Designing a nanobody against a Rhizobiaceae DNA breaking-rejoining protein

The target is a DNA breaking-rejoining protein from Rhizobiaceae, or possibly one domain of it: MVLVGQQATAADKTVVVKFKPGARSTTVKGSLRGYDGVTYVIGANAGQAMSILFSPKNSSCYFNVTAPGAEEALFNGSTTGNEFSANLDASGNYEAQVYLMRNAARRNETCQYSMTVEIGG

The starting nanobody, numbered sequentially along the chain, is: DVQLVESGGGVVQPGGSLRLSCVASGYSLRFLNIGWYRQAPGKEREKVAHISSVGFAYYADSAKGRFTISRDESKNTVYLQMNSLRPEDTAAYYCRAYLWSLGEAYWGQGTLVTVSS

Computed backbone of the complex, before any changes:
Amino acid sequence: MVLVGQQATAADKTVVVKFKPGARSTTVKGSLRGYDGVTYVIGANAGQAMSILFSPKNSSCYFNVTAPGAEEALFNGSTTGNEFSANLDASGNYEAQVYLMRNAARRNETCQYSMTVEIGG
Amino acid sequence: DVQLVESGGGVVQPGGSLRLSCVASGYSLRFLNIGWYRQAPGKEREKVAHISSVGFAYYADSAKGRFTISRDESKNTVYLQMNSLRPEDTAAYYCRAYLWSLGEAYWGQGTLVTVSS
């Protein structure tokens, strides 16, 4: 048996994370399926601390964080887990990207999740 | 898999301009952080610029003010506009894609840029 190599183009969505005036924390909820992904854009400054608590309902659903100016993630949830915490070295637009691992994506699984982002400092 | 095809290289005089193109296939640009790298003979490959999957552009110091990275999502293509070219810009230029959903990197085969009088 030979698998056909053509896959449908995955859909993606970008969300700018916003905090209420004076708030240091916000929670976003989302859902994705298959090879889809969601990118959360989080503005932050060097010297601040950032934490992200990710609560997926699918154990094969992960998130990564990429710093401004980097091509590759500074945090890979598939190897590290569901909590990111760091003192930030760069100012700009951080990208938190939610996805299903390859096997779960291939099975067209769904990931419902919440993500709490906190910035202090 | 992501495939990358570069084009637009060539020979120009100092002060000239070239526009490099990197056509990606397999995944939409929204899943790819795409950068341009270059390697001159006898030197290590170095980053020139990259554009994130959501469109933020970043430049090496050597490129700032002279090069502009951009993209056209409808053509799944990333461009490097190179102005005010100098002999030291002579190198093979490579497109690199990082597929953030899989954590995998892919390289094109390169396009040669020669700046000489």
């Amino acid at each position: 048996m030979v698998l056909v190599g053509q896959q449908a183009t995955a859909a993606d969505k970008t969300v700018v994370v916003k905090f209420k005036p004076g708030a240091r924390s916000t929670t976003v909820k989302g859902s994705l399926r298959g090879y889809d992904g969601v990118t959360y854009v989080i503005g932050a400054n060097a010297g601040q601390a950032m934490s992200i608590l990710f609560s997926p309902k699918n154990s094969s659903c992960y998130f990564n964080v990429t710093a401004p100016g980097a091509e590759e993630a500074l945090f890979n949830g598939s190897t590290t887990g569901n909590e990111f915490s760091a003192n930030l070295d760069a100012s700009g637009n951080y990208e938190a990207q939610v996805y299903l691992m390859r096997n779960a994506a291939r099975r067209n699984e769904t990931c419902q999740y919440s993500m709490t982002v906190e910035i202090g400092g | 898999d992501v495939q990358l095809v570069e084009s637009g290289g060539g020979v120009v005089q100092p002060g000239g301009s070239l526009r490099l193109s990197c056509v990606a296939s397999g995944y939409s640009l929204r899943f790819l952080n795409i950068g341009w790298y270059r390697q001159a003979p006898g030197k290590e490959r170095e980053k020139v610029a990259h554009i994130s999957s959501v469109g933020f552009a970043y430049y090496a110091d050597s490129a700032k003010g002279r090069f502009t990275i951009s993209r056209d999502e409808s053509k799944n293509t990333v461009y490097l506009q190179m102005n005010s070219l100098r002999p030291e810009d002579t190198a093979a230029y490579y497109c690199r894609a990082y597929l953030w959903s899989l954590g995998e990197a892919y390289w094109g085969q390169g396009t040669l840029v020669t700046v000489s009088s």

All structures and effects on binding here are a prediction model's estimates, and none has been measured.

Problem. True or false: the binder mutant S52N is predicted to outperform the starting design, our first template.

Solution. False, it is predicted to underperform. Asparagine at this CDR2 position keeps serine's hydrogen bond to target E95, but binder H50 loses target A70 and binder V54 loses target T14. The larger side chain may nudge its neighbours out of place.

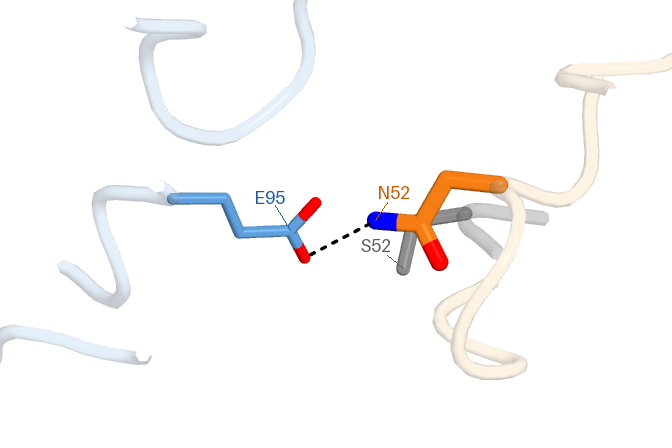
S52N beside target E95, with the old side chain gray, the new one orange and the target's residues blue. These views use one predicted model apiece and draw its polar contacts as dashes; the discussion ignores those that don't recur across predictions.

Problem. Tag the predicted binding of W100S as better, worse or a tie.

Solution. Worse. This CDR3 tryptophan lies against target Q97 and Y99. Serine hydrogen-bonds to target N64 instead, and binder S53 loses its bond to target Q97. A small polar group seems a poor substitute for the broad ring.

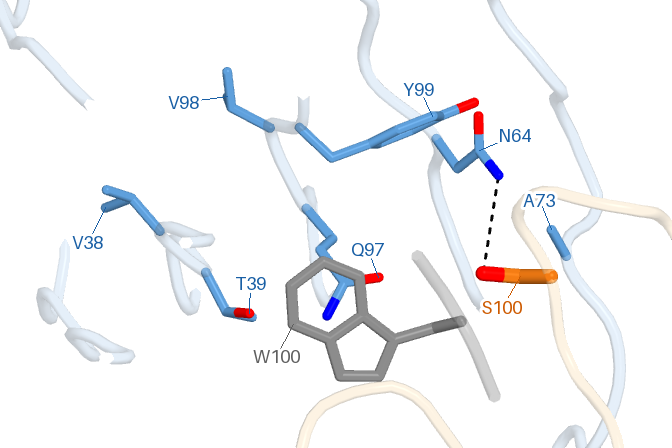
W100S among target residues including N64, Q97 and Y99.

Problem. Should we expect S101R to leave binding intact, or change it?

Solution. Expect a change for the better. In CDR3, serine touches target Y99, whereas arginine hydrogen-bonds to the backbone of target L100, so longer reach may help. Binder K47 also settles against target E71, although binder F31 and L102 ease away from target D36 and R102. This mutant becomes the template.

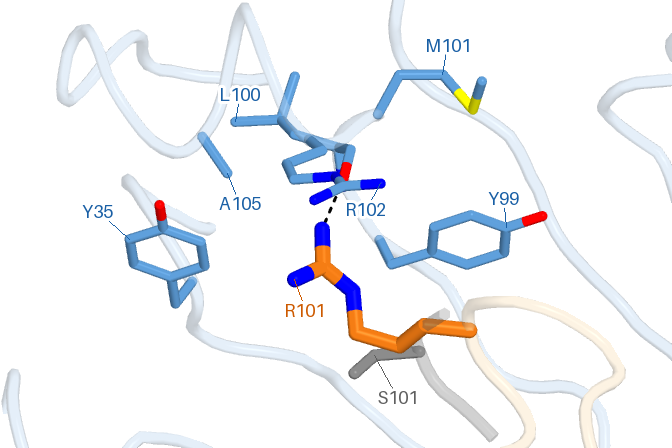
S101R near target Y35, Y99, L100 and R102.

Problem. How does Y98N stack up against the template on predicted binding?

Solution. Far behind it. The CDR3 tyrosine rests on target E71 and E72 and bonds to the backbone of A73. Asparagine offers only a hydrogen bond to E72, while binder N33 and K47 fit less closely against E71. It may be too short for this site.

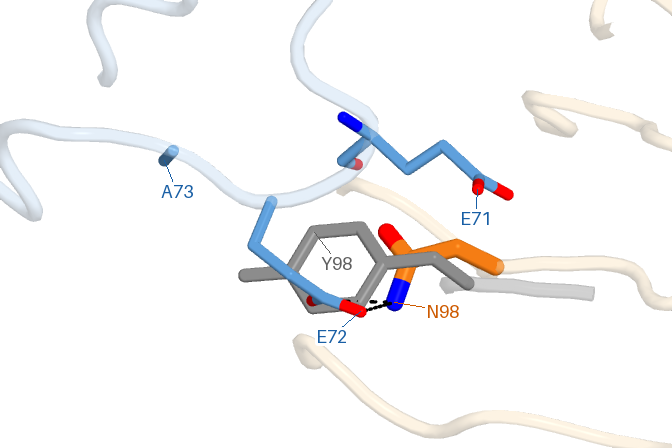
Y98N beside target E71, E72 and A73.

Problem. Is the I34Y mutant predicted to lose affinity?

Solution. Yes, a large loss is predicted. Isoleucine in CDR1 only grazes target E71, and tyrosine finds no lasting partner. Binder R30 and F31 gain contacts around target D36, but binder N33 and K47 lose their close fit to target E71. Position 34 usually faces a nanobody's core, so the bulky ring may distort its surroundings.

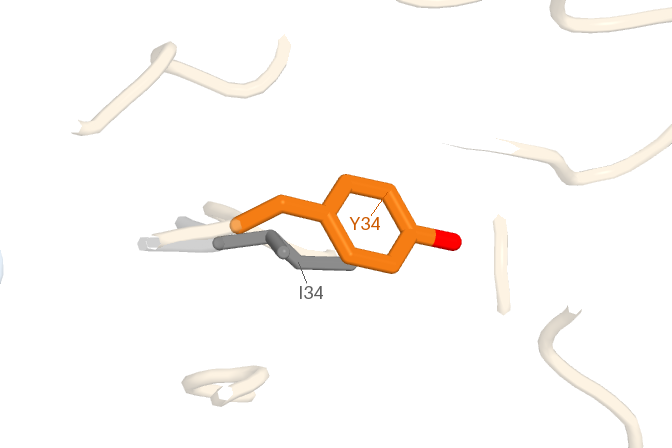
I34Y, with no target residue near enough to draw.

Problem. Briefly: W100R and modelled binding?

Solution. The swap impairs it severely. Arginine adds a salt bridge to target E95 and hydrogen bonds to target T39 and T66, but gives up tryptophan's contact with target Y99. Binder S53 again loses target Q97. The added polar contacts apparently cannot replace the ring's fit.

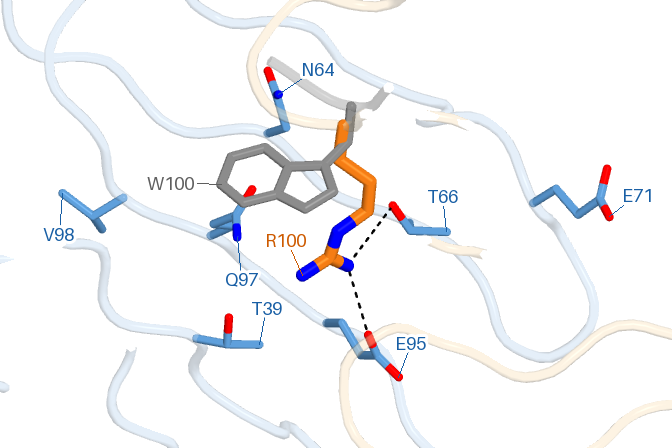
W100R with target T39, N64, T66, E95 and Q97.

Problem. True or false: Y98T is predicted to bind better than the template.

Solution. False, it is predicted to fall far short. Threonine still touches target E71 and E72 but lacks tyrosine's bond to the A73 backbone. The nanobody also sits differently, and its R101 loses the bond to target L100. Short reach is again a plausible cause.

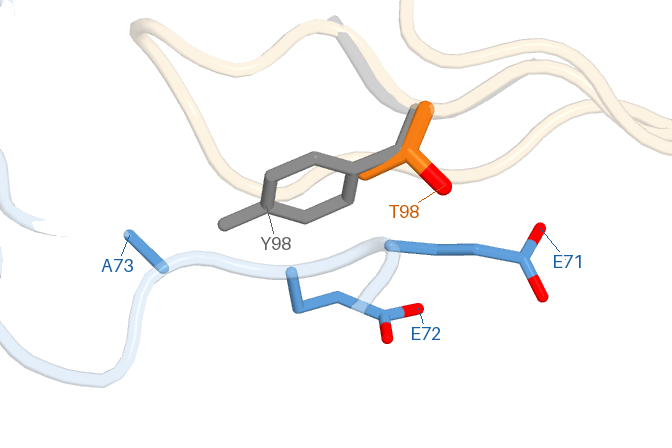
Y98T beside target E71, E72 and A73.

Problem. Tag the predicted binding of F31S as better, worse or a tie.

Solution. Better. The CDR1 phenylalanine merely brushes target D12 and Y35, while serine hydrogen-bonds to D12. A hydroxyl probably suits this acidic spot better than an underused hydrophobic ring. Binder R101 trades its bond to target L100 for contact with Y99, and binder E104 gains a salt bridge to target R102. The template now carries S101R and F31S.

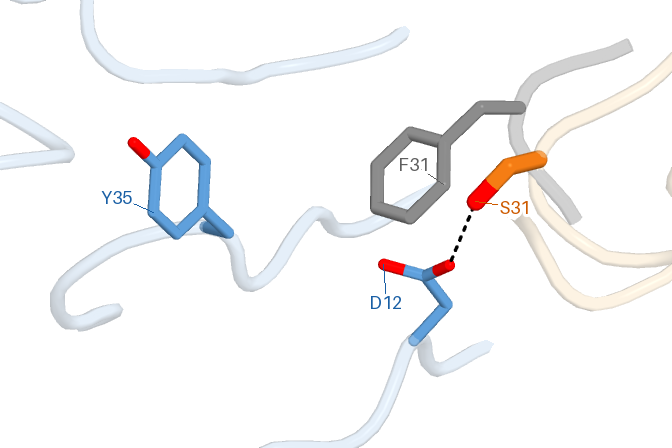
F31S beside target D12 and Y35.

Problem. Should we expect S52G to leave binding intact, or change it?

Solution. Expect a change, much for the worse. Glycine drops serine's hydrogen bond to target E95 and may also loosen CDR2. Taken with S52N, this suggests that the position needs both a hydrogen-bonding group and small size.

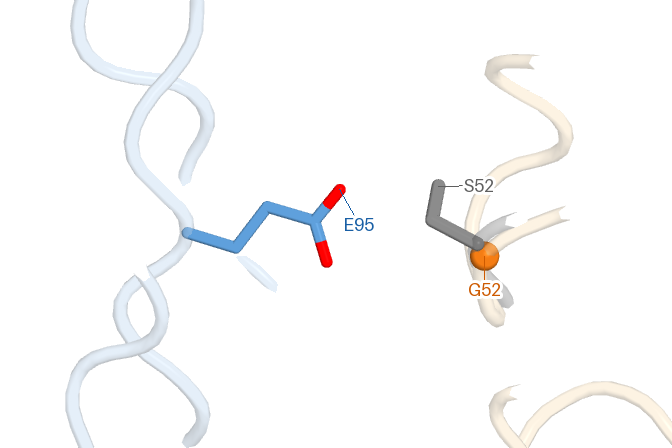
S52G beside target E95.

Problem. How does F56L compare with the template on predicted binding?

Solution. It falls behind. The CDR2 phenylalanine spans target V41 and N93, while leucine reaches only N93. Binder V54 also loses target E95, and binder E104 loses its salt bridge. Covering the hydrophobic V41 seems to take the larger ring.

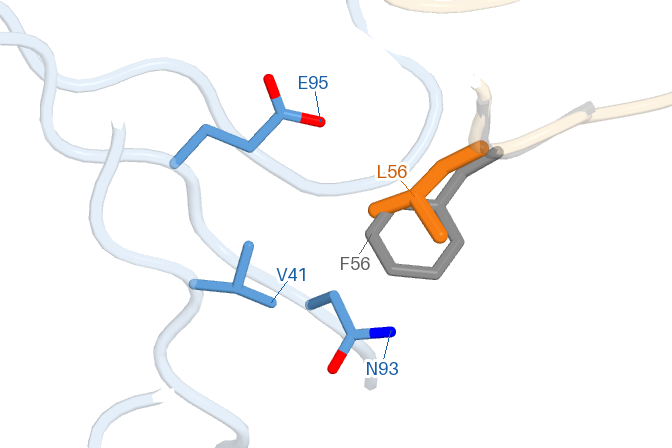
F56L with target V41, N93 and E95.

Problem. Does the S53N mutant lose affinity in the model?

Solution. Yes, predicted affinity drops. Asparagine in CDR2 keeps serine's hydrogen bond to target Q97 and adds another to target T39, yet neighbouring binder V54 loses target E95. Crowding may cost more than the new bond returns.

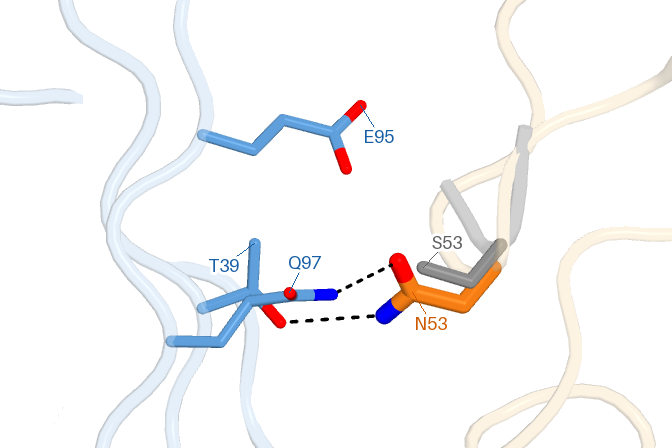
S53N with target T39, E95 and Q97.

Problem. Briefly: L32M together with L102S, and predicted binding?

Solution. The pair improves it. Neither leucine nor methionine at CDR1 position 32 holds a steady target contact. In CDR3, L102 skims target R102 and serine has no regular partner. Elsewhere, binder Y98 regains its bond to the target A73 backbone, and binder E104 loses its salt bridge. These contacts do not clearly explain the gain, and neither swap can be credited alone. Both join the template.

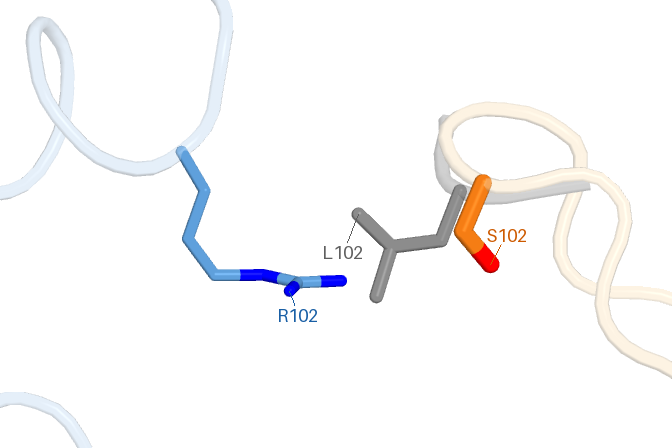
Binder swap L102S beside target R102.

Problem. True or false: N33K with W100S is predicted to outperform the template.

Solution. False, it is predicted to bind far worse. In CDR1, lysine gains a hydrogen bond to target T66 but forfeits asparagine's bond to the target E71 backbone. Serine bonds to target Q97 without the ring's cover of Q97 and Y99. Binder R101 also loses the salt bridge it now makes to target D12. W100S hurts alone on an earlier template, but the share due to N33K is unknown.

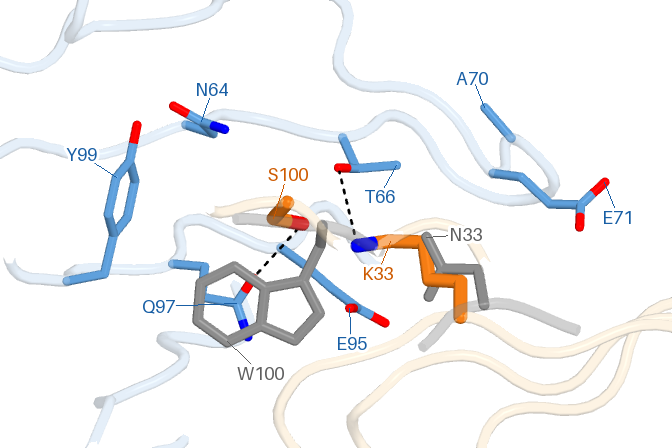
W100S and N33K with target N64, T66, E71, Q97 and Y99.

Problem. Tag the predicted binding of Y58N as better, worse or a tie.

Solution. Worse, by a wide margin. The CDR2 tyrosine lies across target P68 and G69. Asparagine stays against G69 and bonds to its backbone but abandons P68, and binder K47 loosens against target E71. Aromatic rings pair well with proline, which probably matters here.

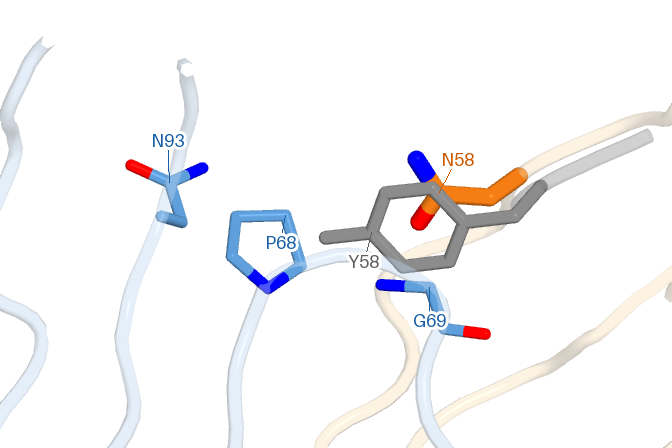
Y58N with target P68, G69 and N93.

Problem. Should we expect F56I with R96Y to leave binding intact, or change it?

Solution. Expect a change for the worse. Isoleucine, like leucine, keeps target N93 and misses V41. In CDR3, tyrosine still meets target E71 and E72, but being neutral it cannot form arginine's salt bridges with them. Either loss could contribute.

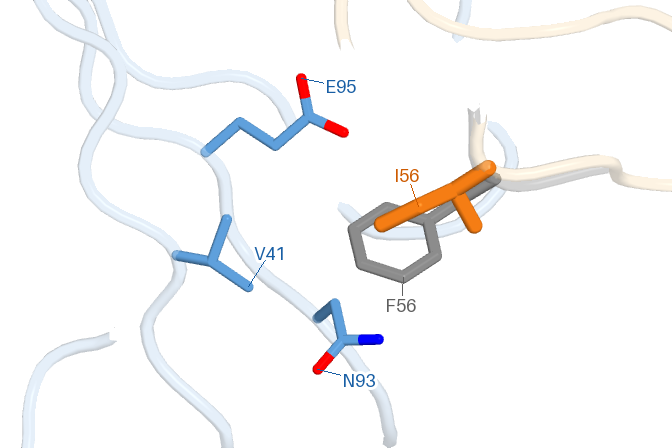
F56I with target V41, N93 and E95.

Problem. How does V54K with W100I stack up against the template on modelled binding?

Solution. Far behind it. The CDR2 valine nestles among target T14, T39 and E95, whereas lysine only bonds to T14. Isoleucine keeps the backbone bond to target N64 but leaves Q97 and Y99. The nanobody moves on the target, with binder S52 losing E95 and binder F56 losing V41. The effects of the two swaps cannot be separated.

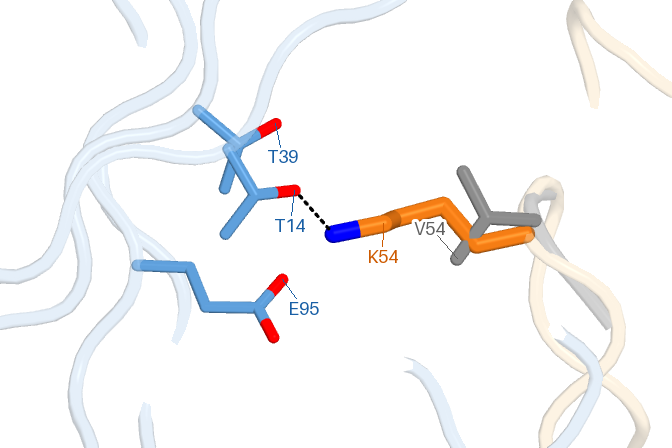
V54K near target T14, T39 and E95, with the old binder laid onto the new pose.

Problem. Is the G35Q mutant predicted to lose affinity?

Solution. Yes, a loss is predicted. Glycine at the end of CDR1 hardly meets target E71. Glutamine presses against it, but binder N33 and Y37 lose their own close fit there, as does binder H50 at target A70. Glycine probably leaves room for the target's glutamate.

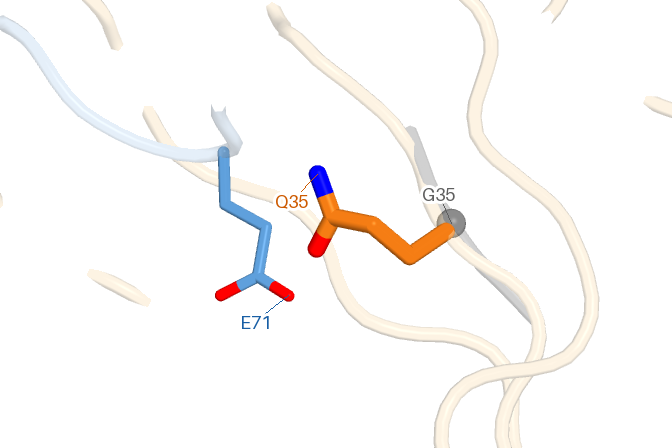
G35Q beside target E71.

Problem. Briefly: Y98Q and predicted binding?

Solution. No clear effect, so the template keeps tyrosine. Glutamine retains contact with target E72 but loses E71 and the bond to A73. That bond and the ring therefore seem dispensable. Glutamine is longer than asparagine or threonine, which may help, though the template has changed since those swaps and the contacts do not settle the matter.

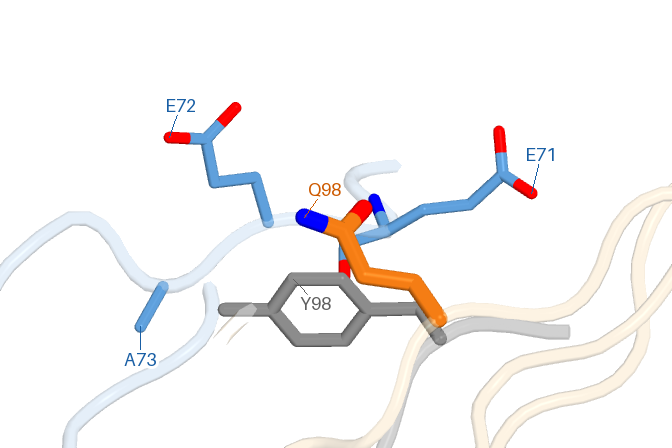
Y98Q beside target E71, E72 and A73.

Problem. True or false: V54I with R101K is predicted to bind better than the template.

Solution. False, it is predicted to underperform. Isoleucine keeps valine's partners. Lysine keeps arginine's salt bridge to target D12 and its bond to the target Y35 backbone, but no longer leans on Y99. Binder R30, N33 and Y98 also lose contacts. Even conservative swaps can apparently disturb the wider fit, though neither is tested alone.

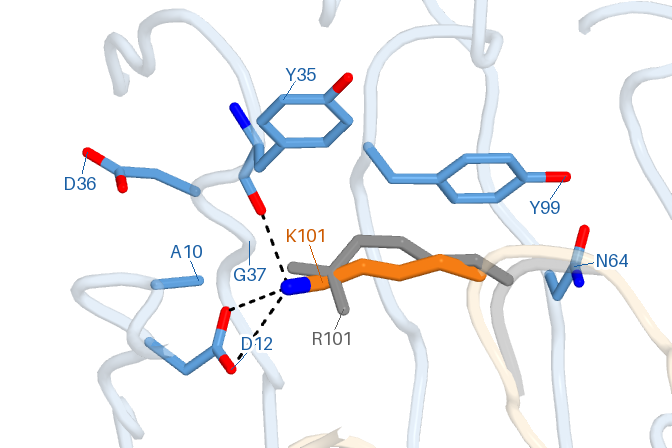
R101K among target residues including D12, Y35 and Y99.

The best design overall carries F31S, L32M, S101R and L102S. It is predicted to bind far better than the start, with a confidently modelled interface. Its sequence is: DVQLVESGGGVVQPGGSLRLSCVASGYSLRSMNIGWYRQAPGKEREKVAHISSVGFAYYADSAKGRFTISRDESKNTVYLQMNSLRPEDTAAYYCRAYLWRSGEAYWGQGTLVTVSS

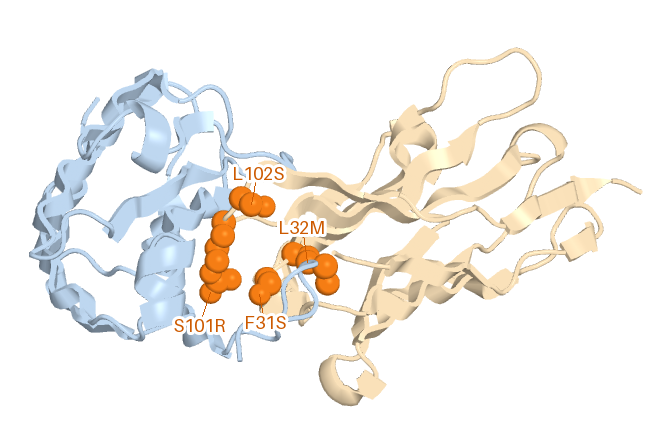
The final complex, with the target pale blue, the binder pale orange and the side chains that differ from the start as orange spheres.

The predictions favor a binder that surrounds the target loop from P68 to A73, especially its acidic E71. Binder K47 and R96 supply positive charge, N33, Y37 and H50 supply hydrogen bonds, and G35 appears to leave the necessary space. Position 58 does best with its aromatic ring over target P68. Position 98 accepts tyrosine or glutamine, but not the shorter asparagine or threonine.

Along the target's strands, the predictions favor small serines at binder 52 and 53 for target E95 and Q97, phenylalanine at 56 for target V41, and tryptophan at 100 for target Q97 and Y99. Valine fits at 54, although its alternatives appear only in paired swaps. Near target D12, they favor a long, positive arginine at binder 101 and serine over phenylalanine at 31, though in the final model it is binder R30 and R101 that hold D12.

The swaps to avoid, by these predictions, are those that add bulk at binder 34, 35, 52 or 53, strip the hydroxyl from 52, or give up the rings at 56, 58 and 100, even when a replacement offers new hydrogen bonds.